Q: What chemical problem does this site pose for a binder?

A: The target, an (S)-ureidoglycine aminohydrolase cupin domain-containing protein from Chaetothyriales, offers aromatic rings and prolines interspersed with lysines and acidic side chains. A binder has to cover the nonpolar patches while leaving nearby charges with a partner or access to water. Here it is a helical minibinder of 75 residues. All structures and effects on binding are a model's plausible estimates, not measurements.

Q: These are the sequences.

Target: MPVQHASKIAQYKVPNLPEAGPNVFFGDVLGNKRLTGSYFLLEGPDPSTPPKYPYDESGVLVKGELSIEDETGQKVHLTAGDVFFISEGSTVTFSTPKFALAYKTSNRAHSKL

Starting binder: MTLKEYEAKLLAAMAEMKKAGKKGDEARIRELYRGIFAAQDELDPDSDKKEIKELEDLLFKAYMKALKKAKKVNQ

Structure prediction before any mutation:
């Protein structure tokens, strides 16, 4: 389809990512073989450190607040409307005091083909 | 939704979190927590932001207490 969309309610329906912990929710919601849009939801206070990034990723914080710390020890703090970029090869730790919800776009294939 | 309606949902969720904590049901506690942030998105846009923040802090305390209880039950 030339245009894809998802209702904003989809952001609260992304599944738990059990390998990351009970407080991490993530899922692909739209995209194609080159670019994928996904929602990421983190419940504080436990942080999340994914594996080294195998792709580039751009995102925007939709709700709450999010801190991202990279492998150099630099840490950025985001609130709703702030944007971020994570380069392929980066190791980052996501954290929030209470709740964070982000939309992300990554240069990878949608997980459902 | 009005702030009064949101507060009622929040207080009800806190009560359900307490019950879920006693049962060791961490997944339910987290589901209830996410549900209140979803409800917050439906608040009238002119709702008092300071009061929303205070309610959010109250919810967080109940959430943490329920999670602590549930983890102890599951040990």
């Amino acid at each position: 389809m030339p245009v894809q969309h998802a209702s904003k309610i989809a952001q609260y329906k992304v599944p738990n990512l059990p390998e990351a912990g009970p407080n991490v929710f993530f899922g692909d919601v739209l995209g194609n073989k080159r670019l994928t849009g996904s929602y990421f939801l983190l419940e504080g206070p436990d942080p999340s450190t994914p594996p080294k990034y195998p792709y580039d990723e751009s995102g925007v914080l939709v709700k709450g607040e999010l801190s991202i710390e990279d492998e150099t020890g630099q840490k950025v703090h985001l609130t709703a409307g702030d944007v971020f970029f994570i380069s392929e090869g980066s190791t980052v730790t996501f954290s929030t005091p209470k709740f964070a919800l982000a939309y992300k776009t990554s240069n990878r294939a949608h997980s459902k083909l | 939704m009005t702030l009064k309606e949101y507060e009622a949902k929040l207080l009800a969720a806190m009560a359900e979190m307490k019950k879920a904590g006693k049962k060791g049901d961490e997944a339910r506690i987290r589901e209830l927590y996410r549900g209140i942030f979803a409800a917050q998105d439906e608040l009238d846009p002119d709702s008092d932001k300071k009061e929303i923040k205070e309610l959010e802090d109250l919810l967080f305390k109940a959430y943490m207490k329920a999670l602590k209880k549930a983890k102890k039950v599951n040990q």

How do they meet?

A: Through the binder's second and third helices, which face helical, strand and loop residues of the target. Each step is compared with the current lead, initially this starting design.

Q: What does F60Y do, in the third helix?

A: It brings a large predicted loss. The binder's Phe60 lies against the target's Lys98, but the tyrosine variant has no reliable docked arrangement. The added hydroxyl may be hard to accommodate there.

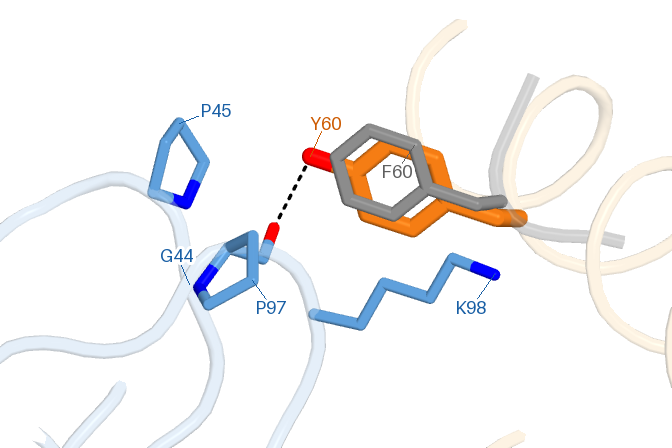
F60Y near the target's Gly44, Pro45, Pro97 and Lys98, with the old side chain gray, the new one orange and target residues blue. Here and below, any dashes link polar atoms that lie close in one sampled model; the discussion ignores those that don't recur across predictions.

Q: And F37M, in the second helix?

A: Predicted affinity falls sharply. Methionine touches the target's Lys63 and Phe99, as phenylalanine does, but the binder's Tyr33 and Gln40 stop packing against the target's Lys98 and Lys63, respectively. The cost may lie in these neighboring shifts.

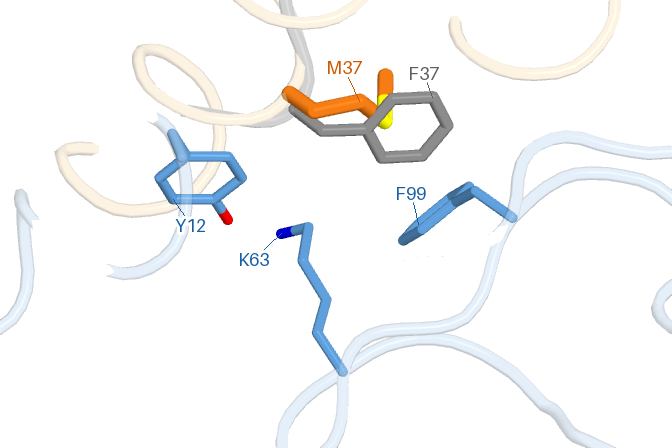
F37M with the target's Tyr12, Lys63 and Phe99.

Q: What about D41M with F60P?

A: The pair is predicted to bind far worse, and its placement is uncertain. It removes the binder's Asp41, which hydrogen-bonds to the target's Tyr12 and forms a salt bridge with its Lys63, and swaps the Phe60 ring for a proline that could disrupt the helix. Either replacement may be responsible.

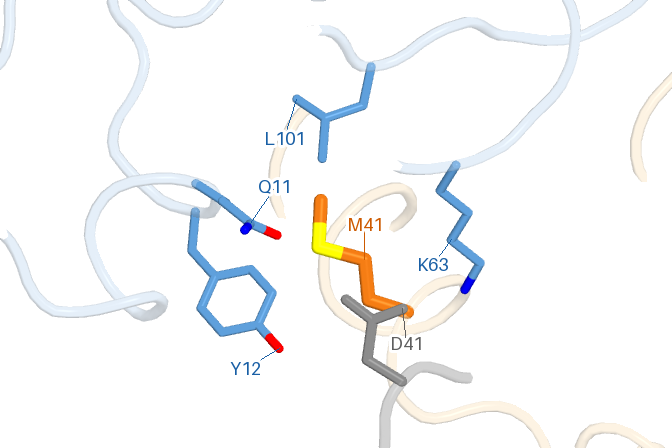
D41M beside the target's Gln11, Tyr12 and Lys63.

Q: How does E56D fare?

A: It is a much poorer predicted binder. The binder's Glu56 forms a salt bridge with the target's Lys98, while the variant yields no trustworthy complex. Aspartate keeps the charge, so its shorter reach or weaker preference for helices may matter.

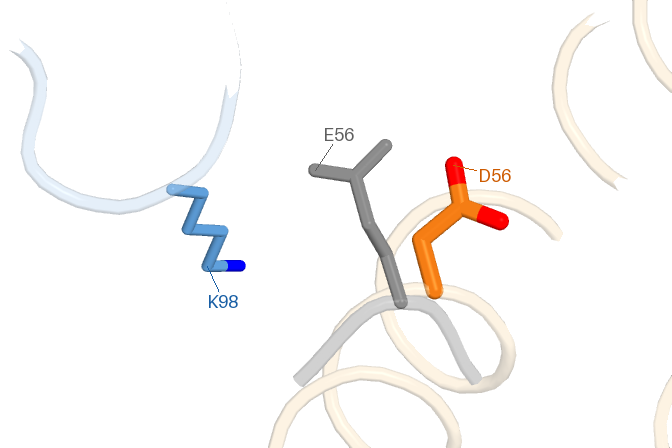
E56D and the target's Lys98.

Q: What follows from Y63W?

A: A steep fall in predicted affinity. The binder's Tyr63 hydrogen-bonds to the backbone of the target's Gly44. With tryptophan the model cannot place the binder confidently, perhaps because the larger ring fits poorly beside this loop.

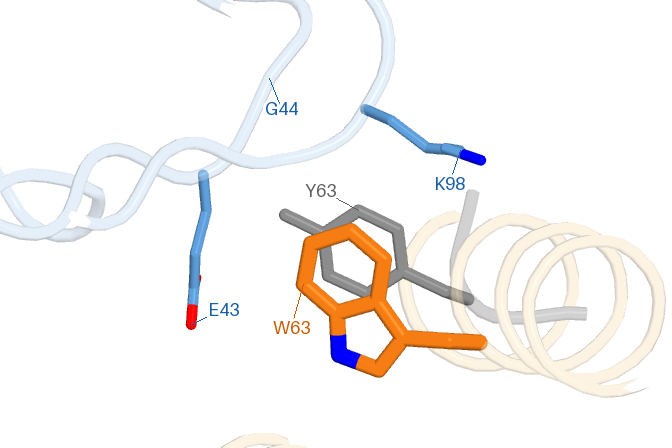
Y63W near the target's Glu43, Gly44 and Lys98.

Q: And R30Y together with E56R?

A: This variant is predicted to bind much worse, with no dependable binding geometry. The binder's Arg30 rests on the target's Pro22 and Asn23 and pairs with its Glu43. Tyrosine lacks that charge, while the new Arg56 could repel the target's Lys98. The effects cannot be separated.

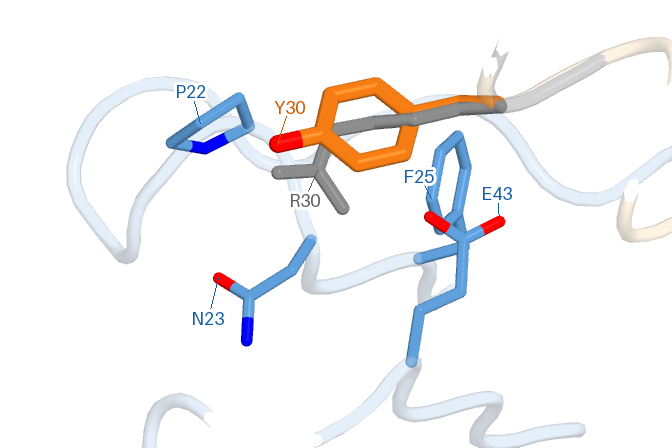
R30Y, overlaid on the earlier design's pose, with the target's Pro22, Asn23, Phe25 and Glu43.

Q: What does R30Q do by itself?

A: The predicted loss is large, and the docking is again unresolved. Glutamine is polar but shorter and neutral, suggesting that the binder's Arg30 matters for its reach and its salt bridge to the target's Glu43.

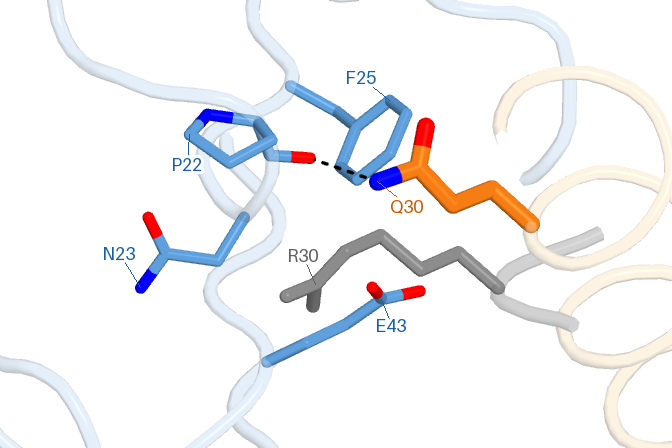
R30Q among the target's Pro22, Asn23, Phe25 and Glu43.

Q: What about A8K and A12E, in the first helix?

A: Predicted affinity rises, and this becomes the current lead. Neither position steadily touches the target, before or after, though the binder's Glu26 now meets the target's Pro22. Opposite charges one turn apart could stabilize the helix, but the contacts do little to explain the result.

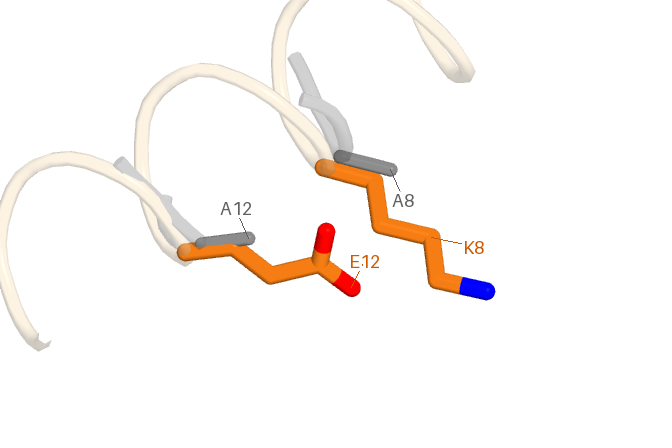
A8K and A12E, with no target residue close enough to draw.

Q: How do R30M and E42L compare with that lead?

A: They make a poorer predicted binder. Methionine keeps arginine's packing on the target's Pro22, Asn23 and Glu43, but loses the salt bridge. The binder's Glu42 only grazes the target's Lys8, and leucine makes no lasting contact. The missing salt bridge is a plausible cause, though not an isolated one.

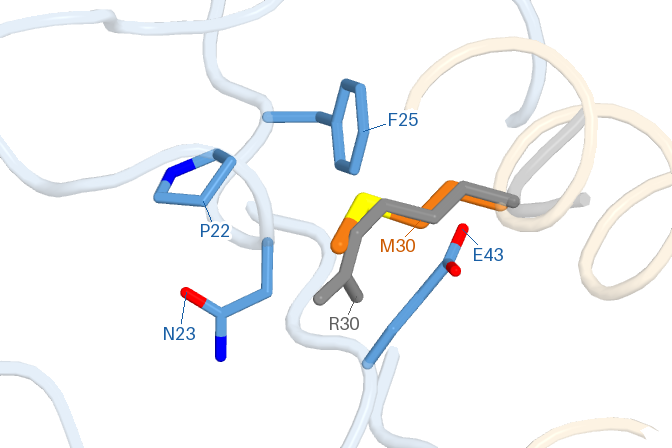
R30M with the target's Pro22, Asn23, Phe25 and Glu43.

Q: And D41L?

A: It is predicted to bind worse. Leucine packs on the target's Lys8, Ile9 and Tyr12, giving up aspartate's hydrogen bond to Tyr12 and salt bridge to Lys63. The binder's Glu56 picks up that lysine, but in this setting the exchange apparently does not pay.

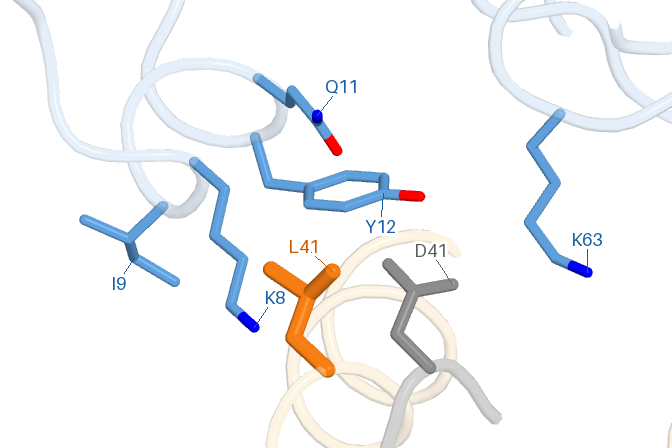
D41L amid the target's Lys8, Ile9, Gln11, Tyr12 and Lys63.

Q: What comes of K9R with P45D?

A: Predicted affinity is essentially unchanged, so the lead stays. These binder positions, in the first helix and a loop, have no persistent target contact in either form.

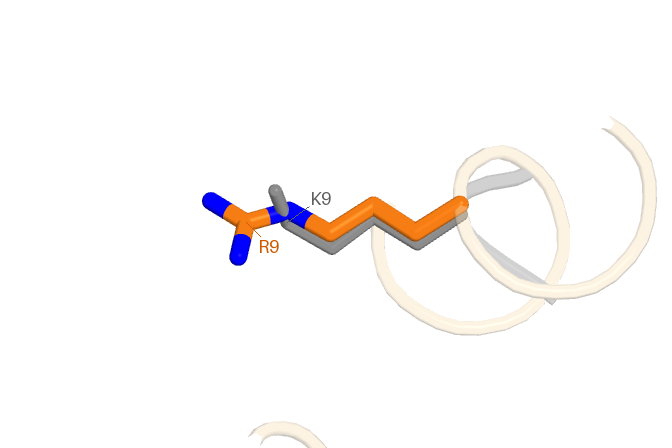
K9R, with no target residue near enough to show.

Q: What does F37M do on the current lead?

A: It gives a large predicted loss. Methionine keeps the backbone hydrogen bond to the target's Tyr12 and the packing on Lys63 and Phe99, and adds packing on Tyr12. However, the binder's Tyr33 loses its hold on the target's Lys98, again hinting at an indirect cost.

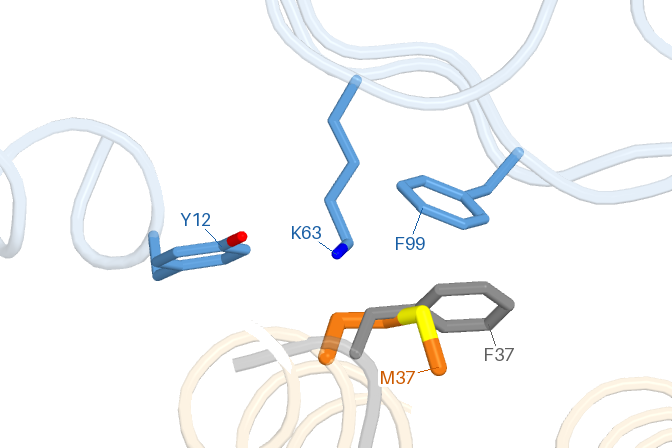
F37M beside the target's Tyr12, Lys63 and Phe99.

Q: And F37Y with F60L?

A: The pair is predicted to bind about as well, and is not carried forward. The binder's Tyr37 still covers the target's Lys63 and Phe99, though the backbone hydrogen bond to Tyr12 goes. Its Leu60 still meets the target's Lys98, so a ring seems dispensable at position 60, at least in this combination.

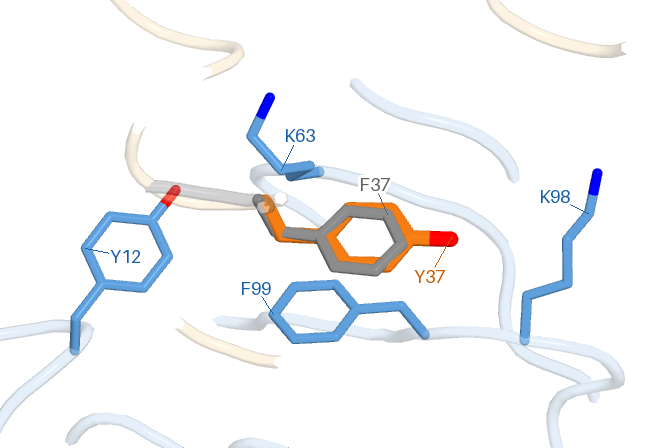
F37Y near the target's Tyr12, Lys63, Lys98 and Phe99.

Q: What about R30L and R34E?

A: Predicted affinity drops steeply, and no convincing complex emerges. The binder's Arg30 and Arg34 both pair with the target's Glu43, and Arg34 also lies on the target's Phe25 and Leu41. Removing those positive charges while adding a negative one probably turns attraction into repulsion.

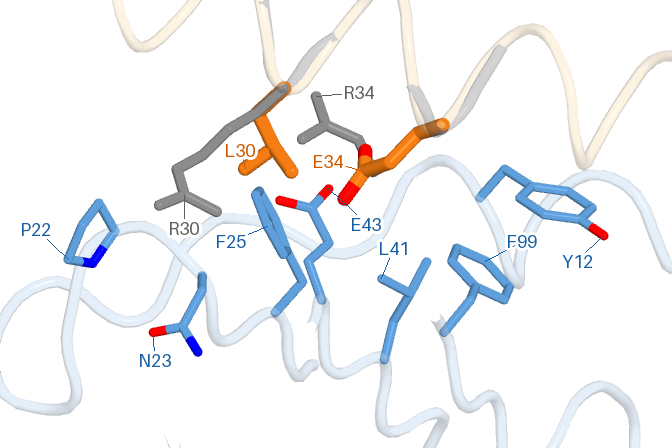
R30L and R34E, overlaid on the earlier design's pose, with target residues including Pro22, Phe25, Leu41 and Glu43.

Q: How does R30I fare with K71P?

A: The variant is a far poorer predicted binder, with no settled position on the target. Isoleucine cannot form the salt bridge to the target's Glu43. The binder's Lys71 merely brushes the target's Asp46, but proline there could distort the third helix, so both replacements are suspect.

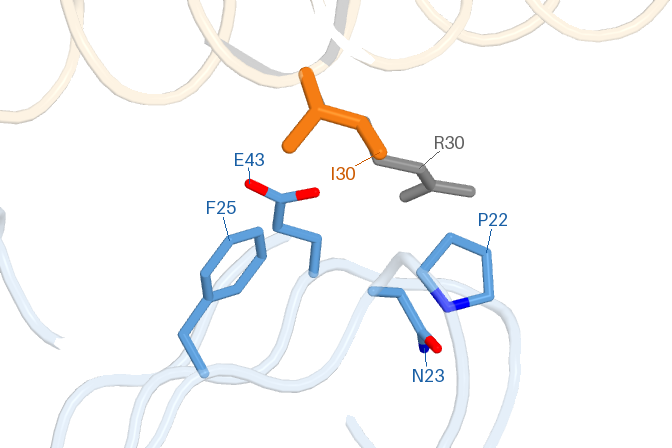
R30I, overlaid on the earlier design's pose, with the target's Pro22, Asn23, Phe25 and Glu43.

Q: And K53R?

A: There is no clear predicted change, and the lead stands. The binder's Lys53 sits near the like-charged Lys98 of the target, whereas arginine makes no steady contact. Any relief from repulsion seems too small to matter.

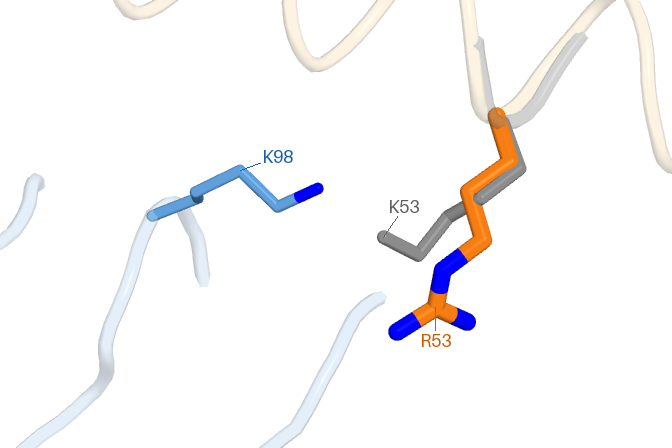
K53R and the target's Lys98.

Q: What happens when D41L comes with Y63M?

A: The pair is predicted to bind better and becomes the current lead. The binder's Leu41 again trades aspartate's polar bonds for packing on the target's Lys8, Ile9 and Tyr12. Its Met63 gives up the hydrogen bond to the target's Gly44 and only skims Glu43. Since D41L alone is a predicted loss on the same lead, Y63M makes the difference here, perhaps by letting the helices settle differently. Y63M is not tried alone.

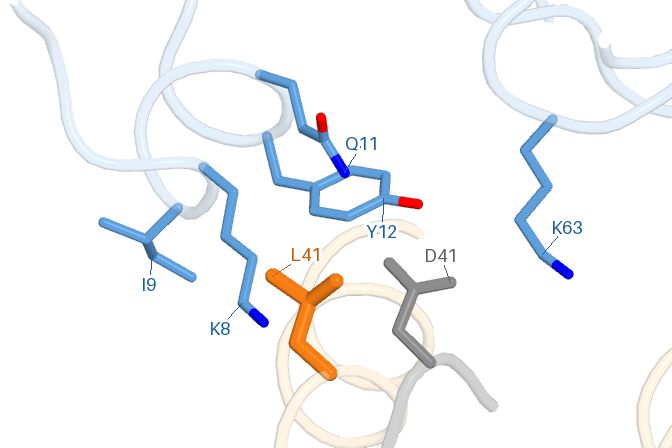
D41L with the target's Lys8, Ile9, Gln11, Tyr12 and Lys63.

Q: And F37M on this lead?

A: It is a predicted gain, and is carried forward. Methionine touches the target's Tyr12, Lys63 and Phe99 just as phenylalanine does, so the contacts do not explain the reversal. A flexible chain may suit this spot only once the binder has Leu41 and Met63.

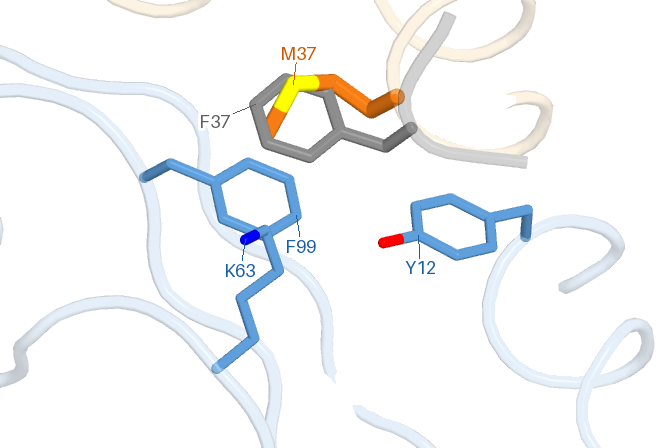
F37M against the target's Tyr12, Lys63 and Phe99.

Q: What does L41Q do?

A: Predicted affinity falls. Glutamine hydrogen-bonds to the target's Gln11 and Lys8 backbone and still packs on Lys8 and Tyr12, but loses leucine's contact with Ile9. Hydrogen bonds at an interface largely replace ones to water, so they may not repay the lost nonpolar cover.

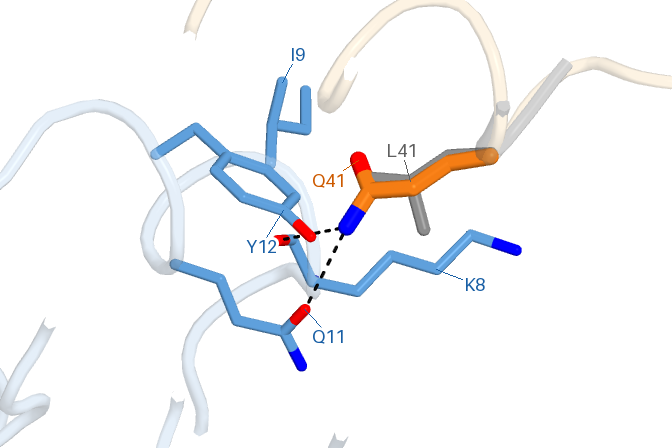
L41Q beside the target's Lys8, Ile9, Gln11 and Tyr12.

Q: Which design comes out best overall?

A: The one carrying A8K, A12E, F37M, D41L and Y63M. It is predicted to bind far better than the start, with a confidently modelled interface.

Final binder: MTLKEYEKKLLEAMAEMKKAGKKGDEARIRELYRGIMAAQLELDPDSDKKEIKELEDLLFKAMMKALKKAKKVNQ

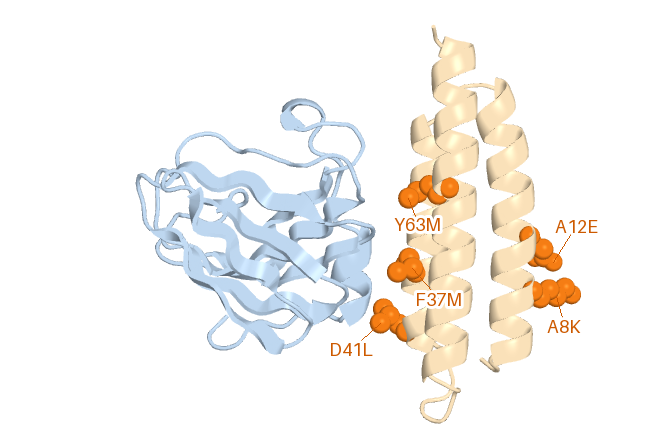
The final complex, target pale blue and binder pale orange, with side chains that differ from the start as orange spheres.

Q: What does this target want from a binder?

A: The predictions favor long, positive side chains at binder positions 30 and 34, around the target's Glu43, with the binder's Tyr33 covering Glu43 and Phe99. They also favor acidic partners for the target's lysines: the binder's Glu56 ends up paired with Lys63, and its Asp57 with Lys98.

Nonpolar side chains suit the rest: the binder's Met37 on the target's Tyr12, Lys63 and Phe99, its Leu41 on Lys8, Ile9 and Tyr12, and its Phe60 on Gly44 and Lys98. Context matters, since Leu41 is favored only alongside Met63, and Met37 only alongside both.

In the settings tried, the predictions argue against removing the binder's Arg30, shortening its Glu56, or placing tyrosine at 60, tryptophan at 63 or glutamine at 41. Charge reversals at 34 and 56 and prolines within helices also look risky, though they appear only alongside other replacements.